# A minibinder for a cyanobacterial cupin

The target is a cupin domain-containing protein from Cyanobacteriota.

Target sequence: MTQSFNSKQAEIIVVRPDPHIITNHSLSSFVGLSATTAGTQGIAMEFIILPPGAIAKPHLHPEHETVLYLLKGRVEVYYGEGLQQCQVCKAGDFIFTPPGVPHQPRNLSTTEPVYAIAARNRPDEQEESVPYIQHSRTDA

Starting binder sequence: EKIELSKEEFFKLIRENLDEVYEKFADHYGIELLEETKEAFAKFVEKEAVKNKPILVVLINILEEVLGIEIKDNLEAFQ

Here is the predicted structure of the unmutated complex.
């Protein structure tokens, strides 16, 4: 049997960063692979920068999985209900963020950025992200 | 009526407008706007961001919005 290819589906797509494709609500500095840039149908991949001293706003992704690989730096990720749990991640680490888990990455270095590659099981470059709002309580 | 800026002029404008630039930068990247991290941002811009074309484009766009101008997008002039 001879396998046939649709010409639209037969090409390897190489995307070079386009700095003018900008995402909101994300640590992303640019989109690498998406439905828009490469015709993906189930995944997207982006490059993420967390500047020195930056504390990301708490958020969650209700419907998609996110995986990350840290290329540079060290990040503290607060997560879970009330952001009471913490994982410290460094260059070389792989991170999985399940759907619906509130999280807040913090880069406590005052000199070095965090660089990461992220991928999601959604094809678009817009991240479905929901702010996580903690209700303050009087502690004493 | 695009404005051509040298690297030095660009950073001067960033410094003169640092509060508003930092606020918009923080909003773009989804970070908390804290006074204690503004100095880290300023150092990052002066030291590292010009080496990163996507970040430089974001900063150019922010400065255009803050000043109400159009800046010639010549990334090579900033590196």
């Amino acid at each position: 049997m001879t396998q046939s290819f649709n010409s639209k589906q037969a090409e390897i797509i190489v995307v070079r960063p386009d700095p003018h494709i900008i995402t909101n609500h994300s640590l992303s500095s640019f989109v690498g692979l998406s439905a828009t840039t490469a015709g993906t149908q189930g995944i997207a991949m982006e490059f993420i920068i967390l500047p020195p001293g930056a504390i990301a706003k708490p958020h969650l992704h209700p419907e998609h999985e996110t995986v990350l690989y840290l290329l540079k730096g060290r990040v503290e990720v607060y997560y879970g209900e009330g952001l009471q749990q913490c994982q410290v991640c460094k260059a070389g680490d792989f991170i999985f963020t399940p759907p619906g888990v509130p999280h807040q990455p913090r880069n406590l270095s005052t000199t070095e950025p965090v660089y990461a590659i992220a991928a999601r099981n959604r094809p678009d470059e817009q991240e479905e992200s929901v702010p996580y709002i903690q209700h303050s309580r009087t502690d004493a | 009526e695009k404005i051509e800026l040298s690297k030095e002029e660009f950073f001067k404008l960033i410094r003169e407008n640092l509060d508003e630039v930092y606020e918009k930068f923080a909003d773009h990247y989804g970070i908390e706007l804290l006074e204690e991290t503004k100095e880290a941002f300023a150092k990052f811009v002066e030291k590292e961001a010009v080496k990163n074309k996507p970040i430089l484009v974001v900063l150019i766009n922010i400065l255009e919005e803050v000043l109400g101008i159009e800046i010639k997008d010549n990334l090579e002039a900033f590196q």

All structures and outcomes here are computed, not measured, with each effect judged by comparing predicted interfaces.

## Helix 3 and the face of helix 2

The first mutant makes two replacements in the binder, Pro54→Asp and Asp73→Lys. Pro54, in helix 3, rests against target Pro19, Ser29 and Phe30, while Asp73, in a loop, hydrogen-bonds to target His20. The mutant scores far below the parent sequence, meaning the best design so far, and cannot be placed reliably on the target. Putting a charge against a largely nonpolar patch may be costly, though either replacement could be responsible.

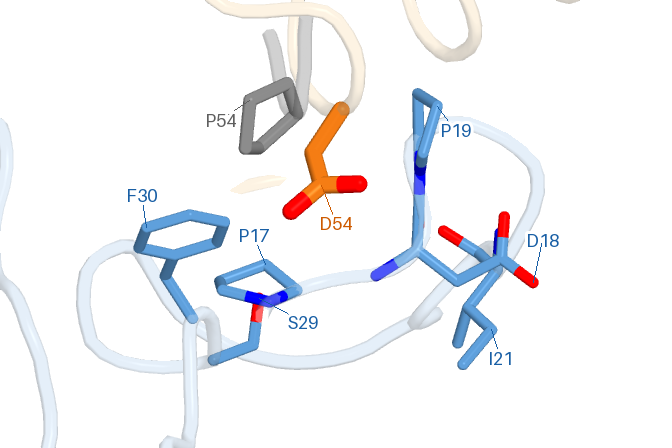
Pro54→Asp near target Pro19, Ser29 and Phe30, with the old side chain gray, the new one orange and target residues blue. In every panel, a dashed line is a polar contact in that particular model; some don't hold up in repeat predictions, and the text doesn't count them.

The next pair is Gly30→Glu and Phe44→Ser. The loop residue Gly30 makes a backbone hydrogen bond with target Lys57, and Phe44, in helix 2, covers target Pro51 and Pro52. The mutant scores about level with the parent sequence, which is kept. Glu30 preserves the bond, which needs no particular side chain. The binder repositions, bringing Ser44 to target Pro113 and binder Leu33 to target Pro51, perhaps compensating for the missing ring.

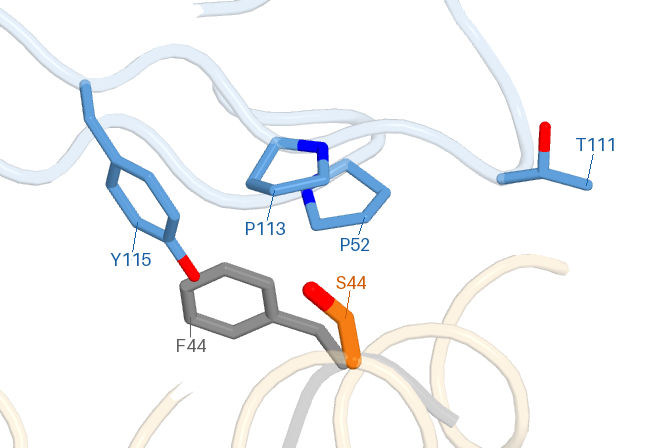
Phe44→Ser near target Pro52 and Pro113, with the old binder superimposed on the new pose.

Ala40→His is combined with Asp73→Lys, changing a helix 2 contact with target Pro52 and the hydrogen bond to target His20. Little change is predicted. His40 reaches target Thr111, and Lys73 finds no lasting partner. Since Lys73 is tolerated here, Asp54 becomes the likelier cause of the first mutant's loss.

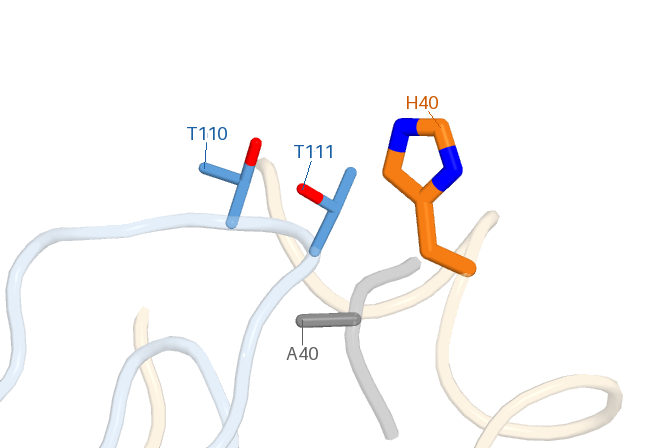
Ala40→His beside target Thr110 and Thr111, with the old binder overlaid on the new pose.

## Helix 1, the following loop and position 37

Asp27→His and Tyr29→Lys both fall in helix 1, where Asp27 grazes target Lys57 and Tyr29 leans on target Leu27. The pair is predicted to destabilize the complex. Lys29 forms salt bridges with target Glu46 and Glu127, but the binder moves and its Ile31 leaves target Ile55 and Ala56. The new charge pairs apparently do not repay the lost nonpolar packing.

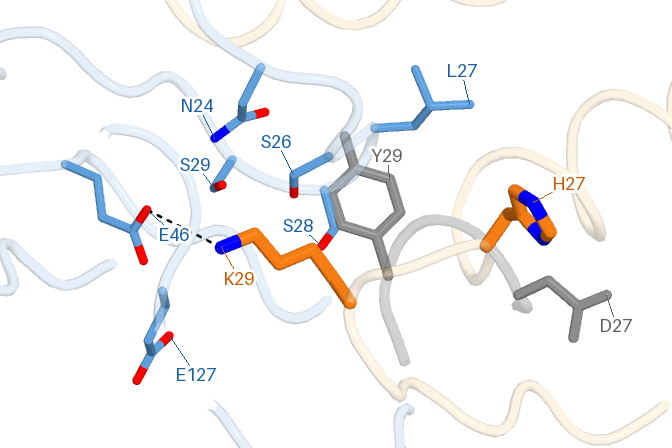
Tyr29→Lys and Asp27→His with target Leu27, Ser28, Glu46 and Glu127.

Tyr29→Phe removes the hydroxyl from the ring beside target Leu27, and Lys53→Ile changes a helix 3 residue that just brushes target Pro19. This mutant scores below the parent sequence. In an altered pose, Phe29 meets target Ile49 and Ile53 meets target Pro17, while binder Pro54 and Val58 lose target Pro19 and Ile22. These trades do not reveal which replacement hurts.

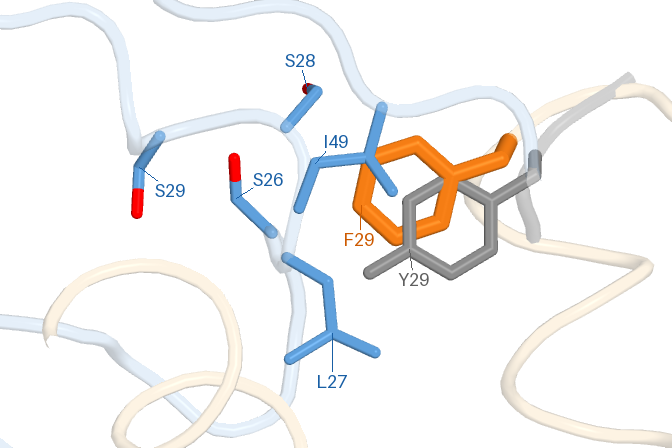
Tyr29→Phe near target Leu27 and Ile49.

Gly30→Glu returns, now with Thr37→Phe. Gly30 has its backbone bond to target Lys57, and Thr37, in helix 2, lies against target Gly53. The prediction is essentially unchanged. Phe37 spreads over target Pro52, Gly53 and Leu108 through Thr110, but the bond at position 30 disappears and binder Ile31 loses target Ala54 and Ile55. Gains and losses may simply cancel.

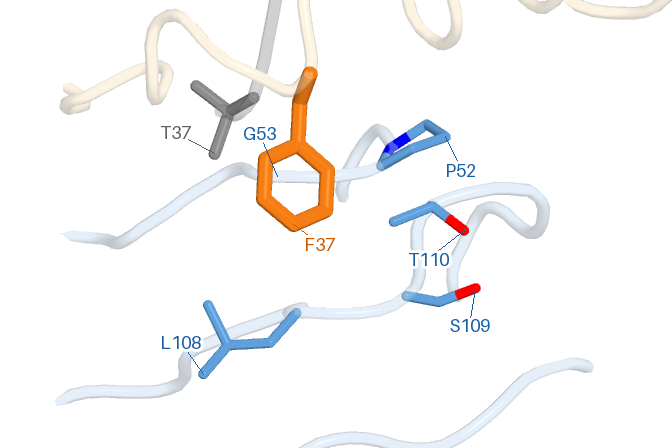
Thr37→Phe with target Pro52, Gly53 and Leu108 through Thr110, the old binder overlaid on the new pose.

Tyr29→Pro alters the contact with target Leu27, and Glu32→Asn alters a loop residue that bonds backbone to backbone with target Ile55, lies along target Lys57 and hydrogen-bonds to target Gln104. The result is a predicted loss. Pro29 has no consistent partner, and Asn32 only skims the target as the binder shifts. Proline lacks a backbone NH and may distort the helix leading into this loop.

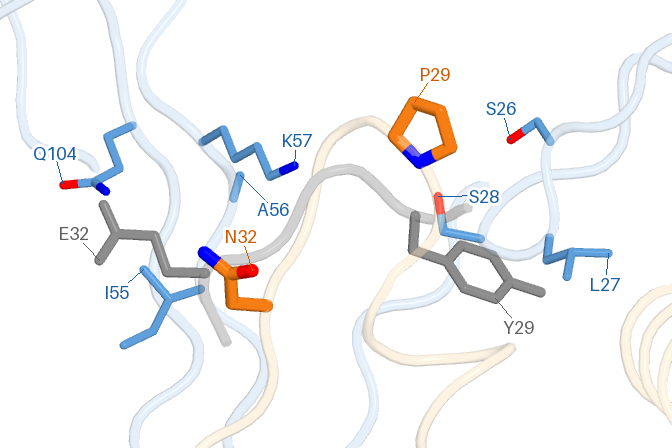
Glu32→Asn and Tyr29→Pro near target Leu27, Ile55, Lys57 and Gln104.

Phe25→His and Ile31→Val change two nonpolar contacts: Phe25, in helix 1, sits on target Pro51, and Ile31, in the loop, spans target Ala54, Ile55 and Ala56. The mutant is predicted to bind worse. Both new residues keep those partners, although helix 3 loses target Pro19 and Ile22. A more polar ring and a shorter side chain may cover the same surface less effectively.

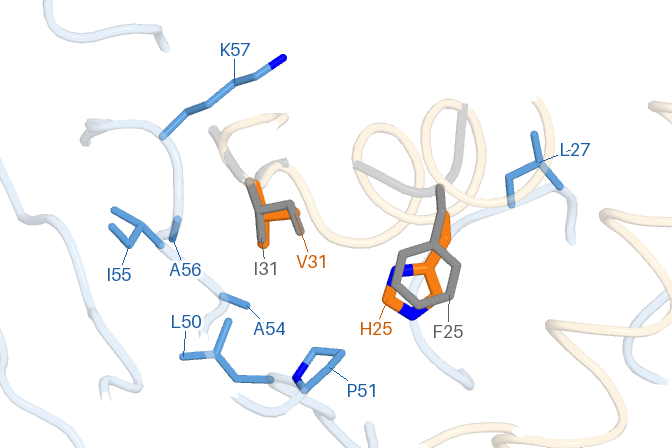
Ile31→Val and Phe25→His against target Pro51, Ala54, Ile55 and Ala56.

Thr37→Asn and Phe44→Tyr modify the helix 2 residues facing target Gly53 and the target's Pro51–Pro52 pair, respectively. The mutant scores much the same as the parent sequence, still the starting design. Asn37 hydrogen-bonds to the backbone of target Gly53, and Tyr44 adds target Pro113. Extra contacts evidently need not bring a gain.

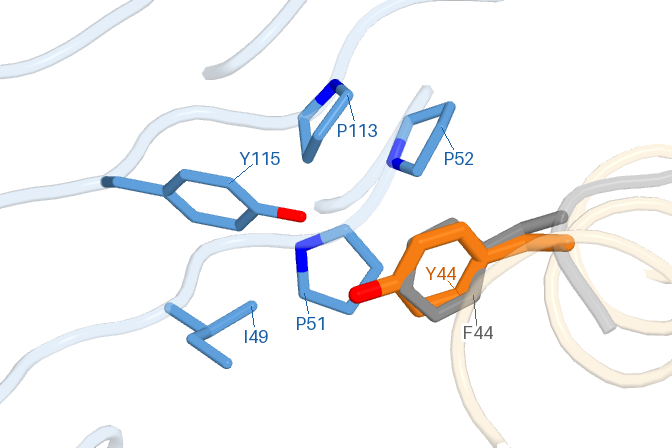
Phe44→Tyr beside target Pro51, Pro52 and Pro113.

His28→Arg is paired with Thr37→Tyr. His28, in helix 1, lightly touches target Ile22 through Ser26, and Thr37 meets target Gly53. This mutant scores above the parent sequence and takes its place, carrying both replacements forward. Arg28 has no stable contact, whereas Tyr37 reaches target Gly53, Leu108 and Thr110 and hydrogen-bonds to the Leu108 backbone. That bond, which phenylalanine's ring cannot make, is a plausible contributor, though Arg28 could also matter.

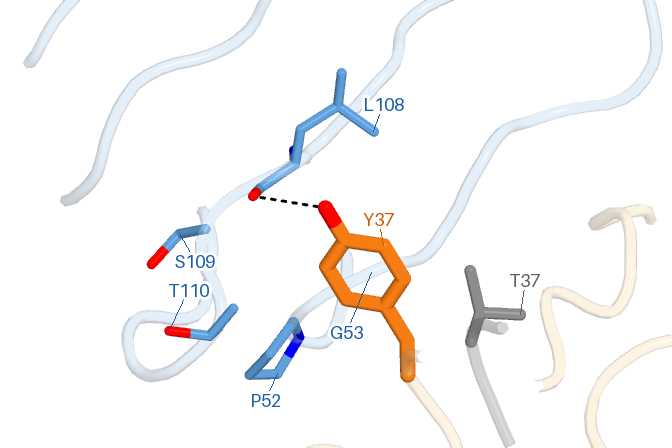
Thr37→Tyr near target Gly53, Leu108 and Thr110.

## Around the target's prolines

Phe25→Leu removes the ring on target Pro51, while Asn61→Leu changes a helix 3 residue in slight contact with target Ile22. A large predicted loss follows. Leu25 lies against target Leu27 instead of Pro51, and Leu61 remains peripheral. Aromatic rings often stack well on proline, so losing that pairing is a reasonable explanation.

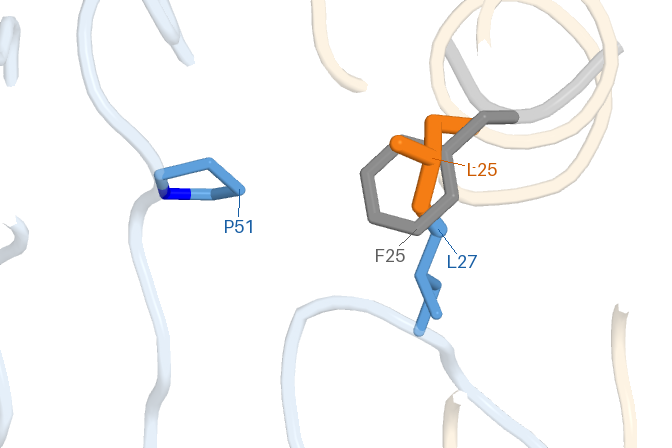
Phe25→Leu with target Leu27 and Pro51.

Lys53→Met and Asp73→Tyr replace residues that now contact target Pro19 and hydrogen-bond to target His20, respectively. The mutant scores on a par with the parent sequence and is set aside. Met53 meets target Pro17 and Tyr73 meets target Pro19, while binder Tyr37 loses its bond to target Leu108. Neither hydrogen bond seems indispensable.

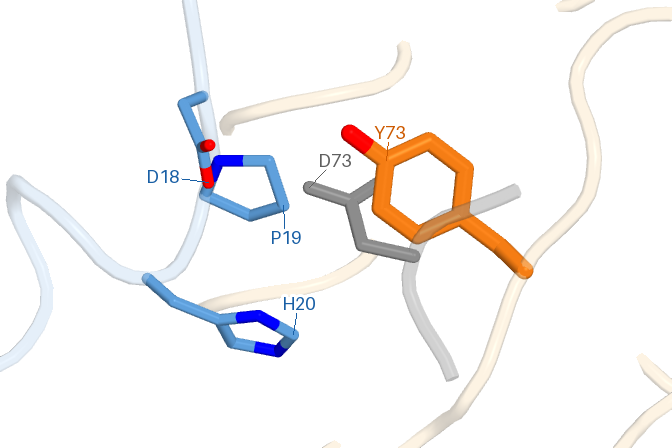
Asp73→Tyr near target Pro19 and His20, with the old binder superimposed on the new pose.

Tyr29→Phe now accompanies Phe44→Met. In the current parent sequence, Tyr29 only skirts the target around Leu27, and Phe44 touches target Ile49, Pro51, Pro52 and Pro113. The pair is predicted to stabilize the complex, and both replacements join the parent sequence. Met44 keeps all three prolines and Phe29 meets target Ser28. The binder resettles, with Phe25 gaining target Ile49 and Tyr37 leaving target Leu108. Flexible methionine may allow this fit; Phe29 appeared earlier in a predicted loss, so its value may depend on context.

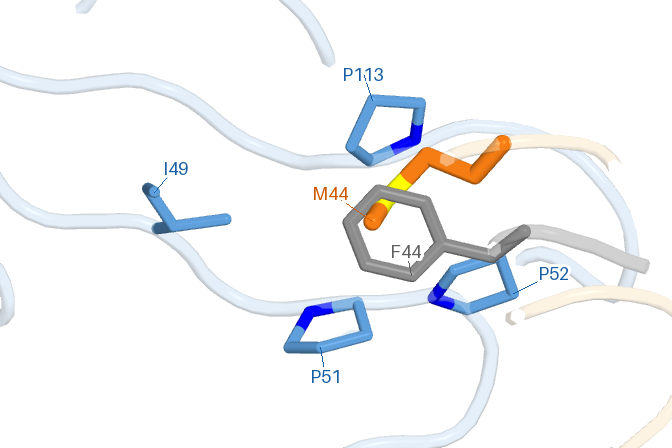
Phe44→Met among target Ile49, Pro51, Pro52 and Pro113.

Tyr37→Ile changes the residue covering target Pro52, Gly53 and Thr110, and Ile71→Pro changes a loop residue at the fringe of target His20. The mutant scores far below the parent sequence, and no dependable bound arrangement emerges. Isoleucine offers no side-chain hydrogen bond and proline may disturb the binder's fold, but there are no contacts to decide between these explanations.

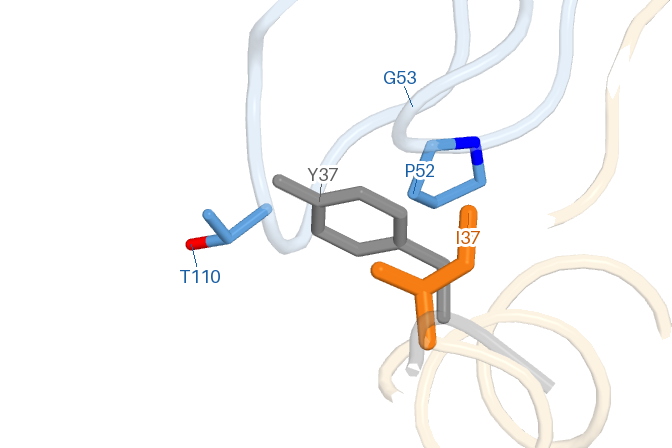
Tyr37→Ile near target Pro52, Gly53 and Thr110, with the mutant laid onto the earlier pose.

Phe25→Leu is tried with Phe41→Leu. Phe25 contacts target Ile49 and Pro51, and Phe41, in helix 2, also touches Pro51. The mutant is predicted to bind much worse, and its position on the target is uncertain. Both mutants carrying Leu25 show large losses, which points to the ring at 25 without excluding a role for Phe41.

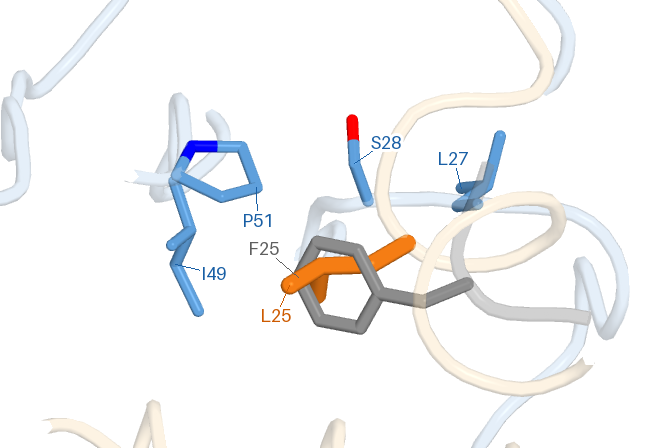
Phe25→Leu near target Ile49 and Pro51.

Leu33→Trp and Glu70→Ala alter two loops: Leu33 nestles against target Pro51 and Ala54, while Glu70 hardly reaches target His20. The predicted loss is large. Neither new residue holds a contact, and binder Tyr37 loses target Pro52. Tryptophan may be too bulky for the space leucine fills, though its effect is not isolated.

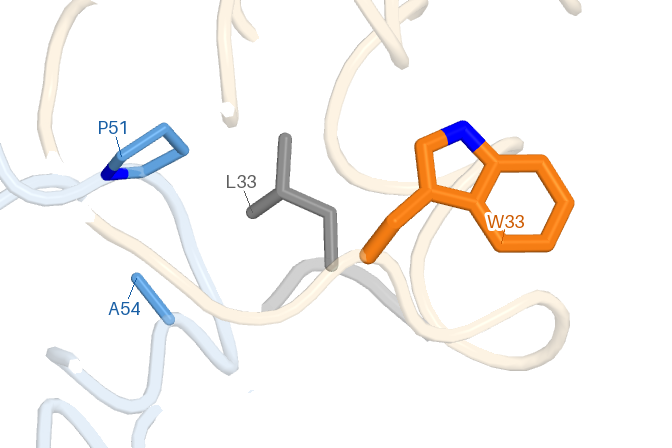
Leu33→Trp beside target Pro51 and Ala54.

## Helices 2 and 3 against the target's strands and loops

Lys47→Gly removes a helix 2 side chain that grazes target Glu112, and Pro54→Lys changes a residue now seated on target Pro17 and Phe47. The pair is predicted to destabilize the complex greatly. Gly47 makes no steady contact, and Lys54 lies among target Pro17, Phe30 and Phe47. As with Asp54, a charge probably suits this nonpolar patch poorly, and glycine may also weaken helix 2.

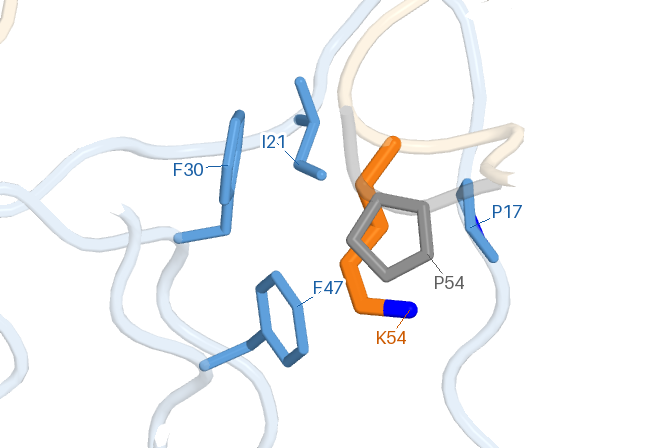
Pro54→Lys among target Pro17, Phe30 and Phe47.

Met44→Leu and Pro54→Met change the residues on target Pro51, Pro52 and Pro113 and on target Pro17 and Phe47, respectively. The mutant scores below the parent sequence. Leu44 retains the three prolines and Met54 adds target Val31, while binder Leu33 loses target Pro51 and Ala54. Even an uncharged substitute may miss proline's compact, rigid shape, although Leu44 could share the cost.

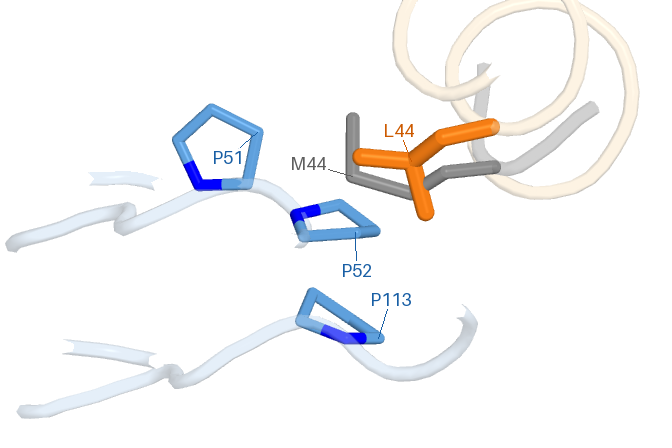
Met44→Leu against target Pro51, Pro52 and Pro113.

Tyr37→Asn comes with Ile55→Val. Tyr37 covers target Pro52, Gly53 and Thr110, and Ile55, in helix 3, contacts the target strand residues Ile49 and Tyr115. The result is a predicted gain, and both replacements are kept. Asn37 hydrogen-bonds to the backbone of target Gly53, Val55 keeps both partners, and binder Phe29 and Ile31 gain target Ile49 and Ala54, respectively. Smaller side chains may let the binder settle better, but Asn37 appeared earlier without a gain and cannot take the credit alone.

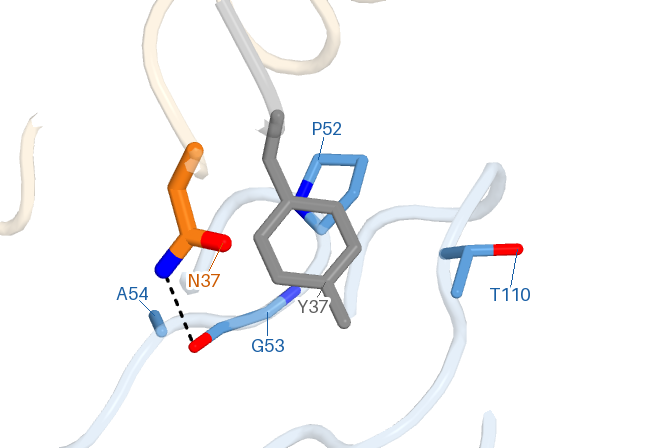
Tyr37→Asn near target Pro52, Gly53, Ala54 and Thr110.

## What the target wants from a binder

That mutant is the best overall, scoring far above the starting design with a confidently predicted interface. It differs from the start by His28→Arg, Tyr29→Phe, Thr37→Asn, Phe44→Met and Ile55→Val.

Final binder sequence: EKIELSKEEFFKLIRENLDEVYEKFADRFGIELLEENKEAFAKMVEKEAVKNKPVLVVLINILEEVLGIEIKDNLEAFQ

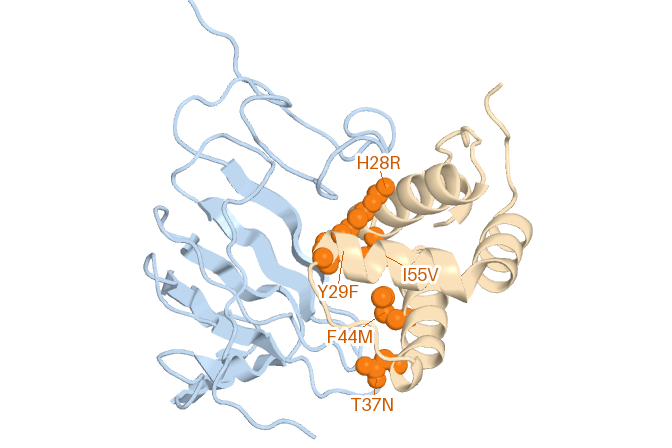
The final complex, with the target pale blue, the binder pale orange and side chains that differ from the start as orange spheres.

The predictions favor nonpolar cover for target Ile49, Pro51, Pro52 and Pro113, supplied by binder Phe25, Phe29, Phe41 and Met44. The ring at 25 looks especially valuable, while position 44 is more permissive. They also favor a binder loop running along target Ala54 through Lys57, with Ile31 providing packing and positions 30 and 32 making backbone hydrogen bonds. At binder position 37, both predicted gains involve a side chain that hydrogen-bonds to the target's backbone.

In helix 3, compact nonpolar residues are favored: binder Pro54 against target Pro17, Val31 and Phe47, and binder Val55 against target Ile49 and Tyr115. At the rim, binder Lys47 and Glu48 form modelled salt bridges with target Glu112 and Lys72, though their worth is not tested separately.

The predictions argue against a charge at binder position 54, leucine or histidine at 25, tryptophan at 33, proline at 29 or 71, and salt bridges gained at the expense of nonpolar packing. Because every mutant carries two replacements, each of these preferences remains an inference.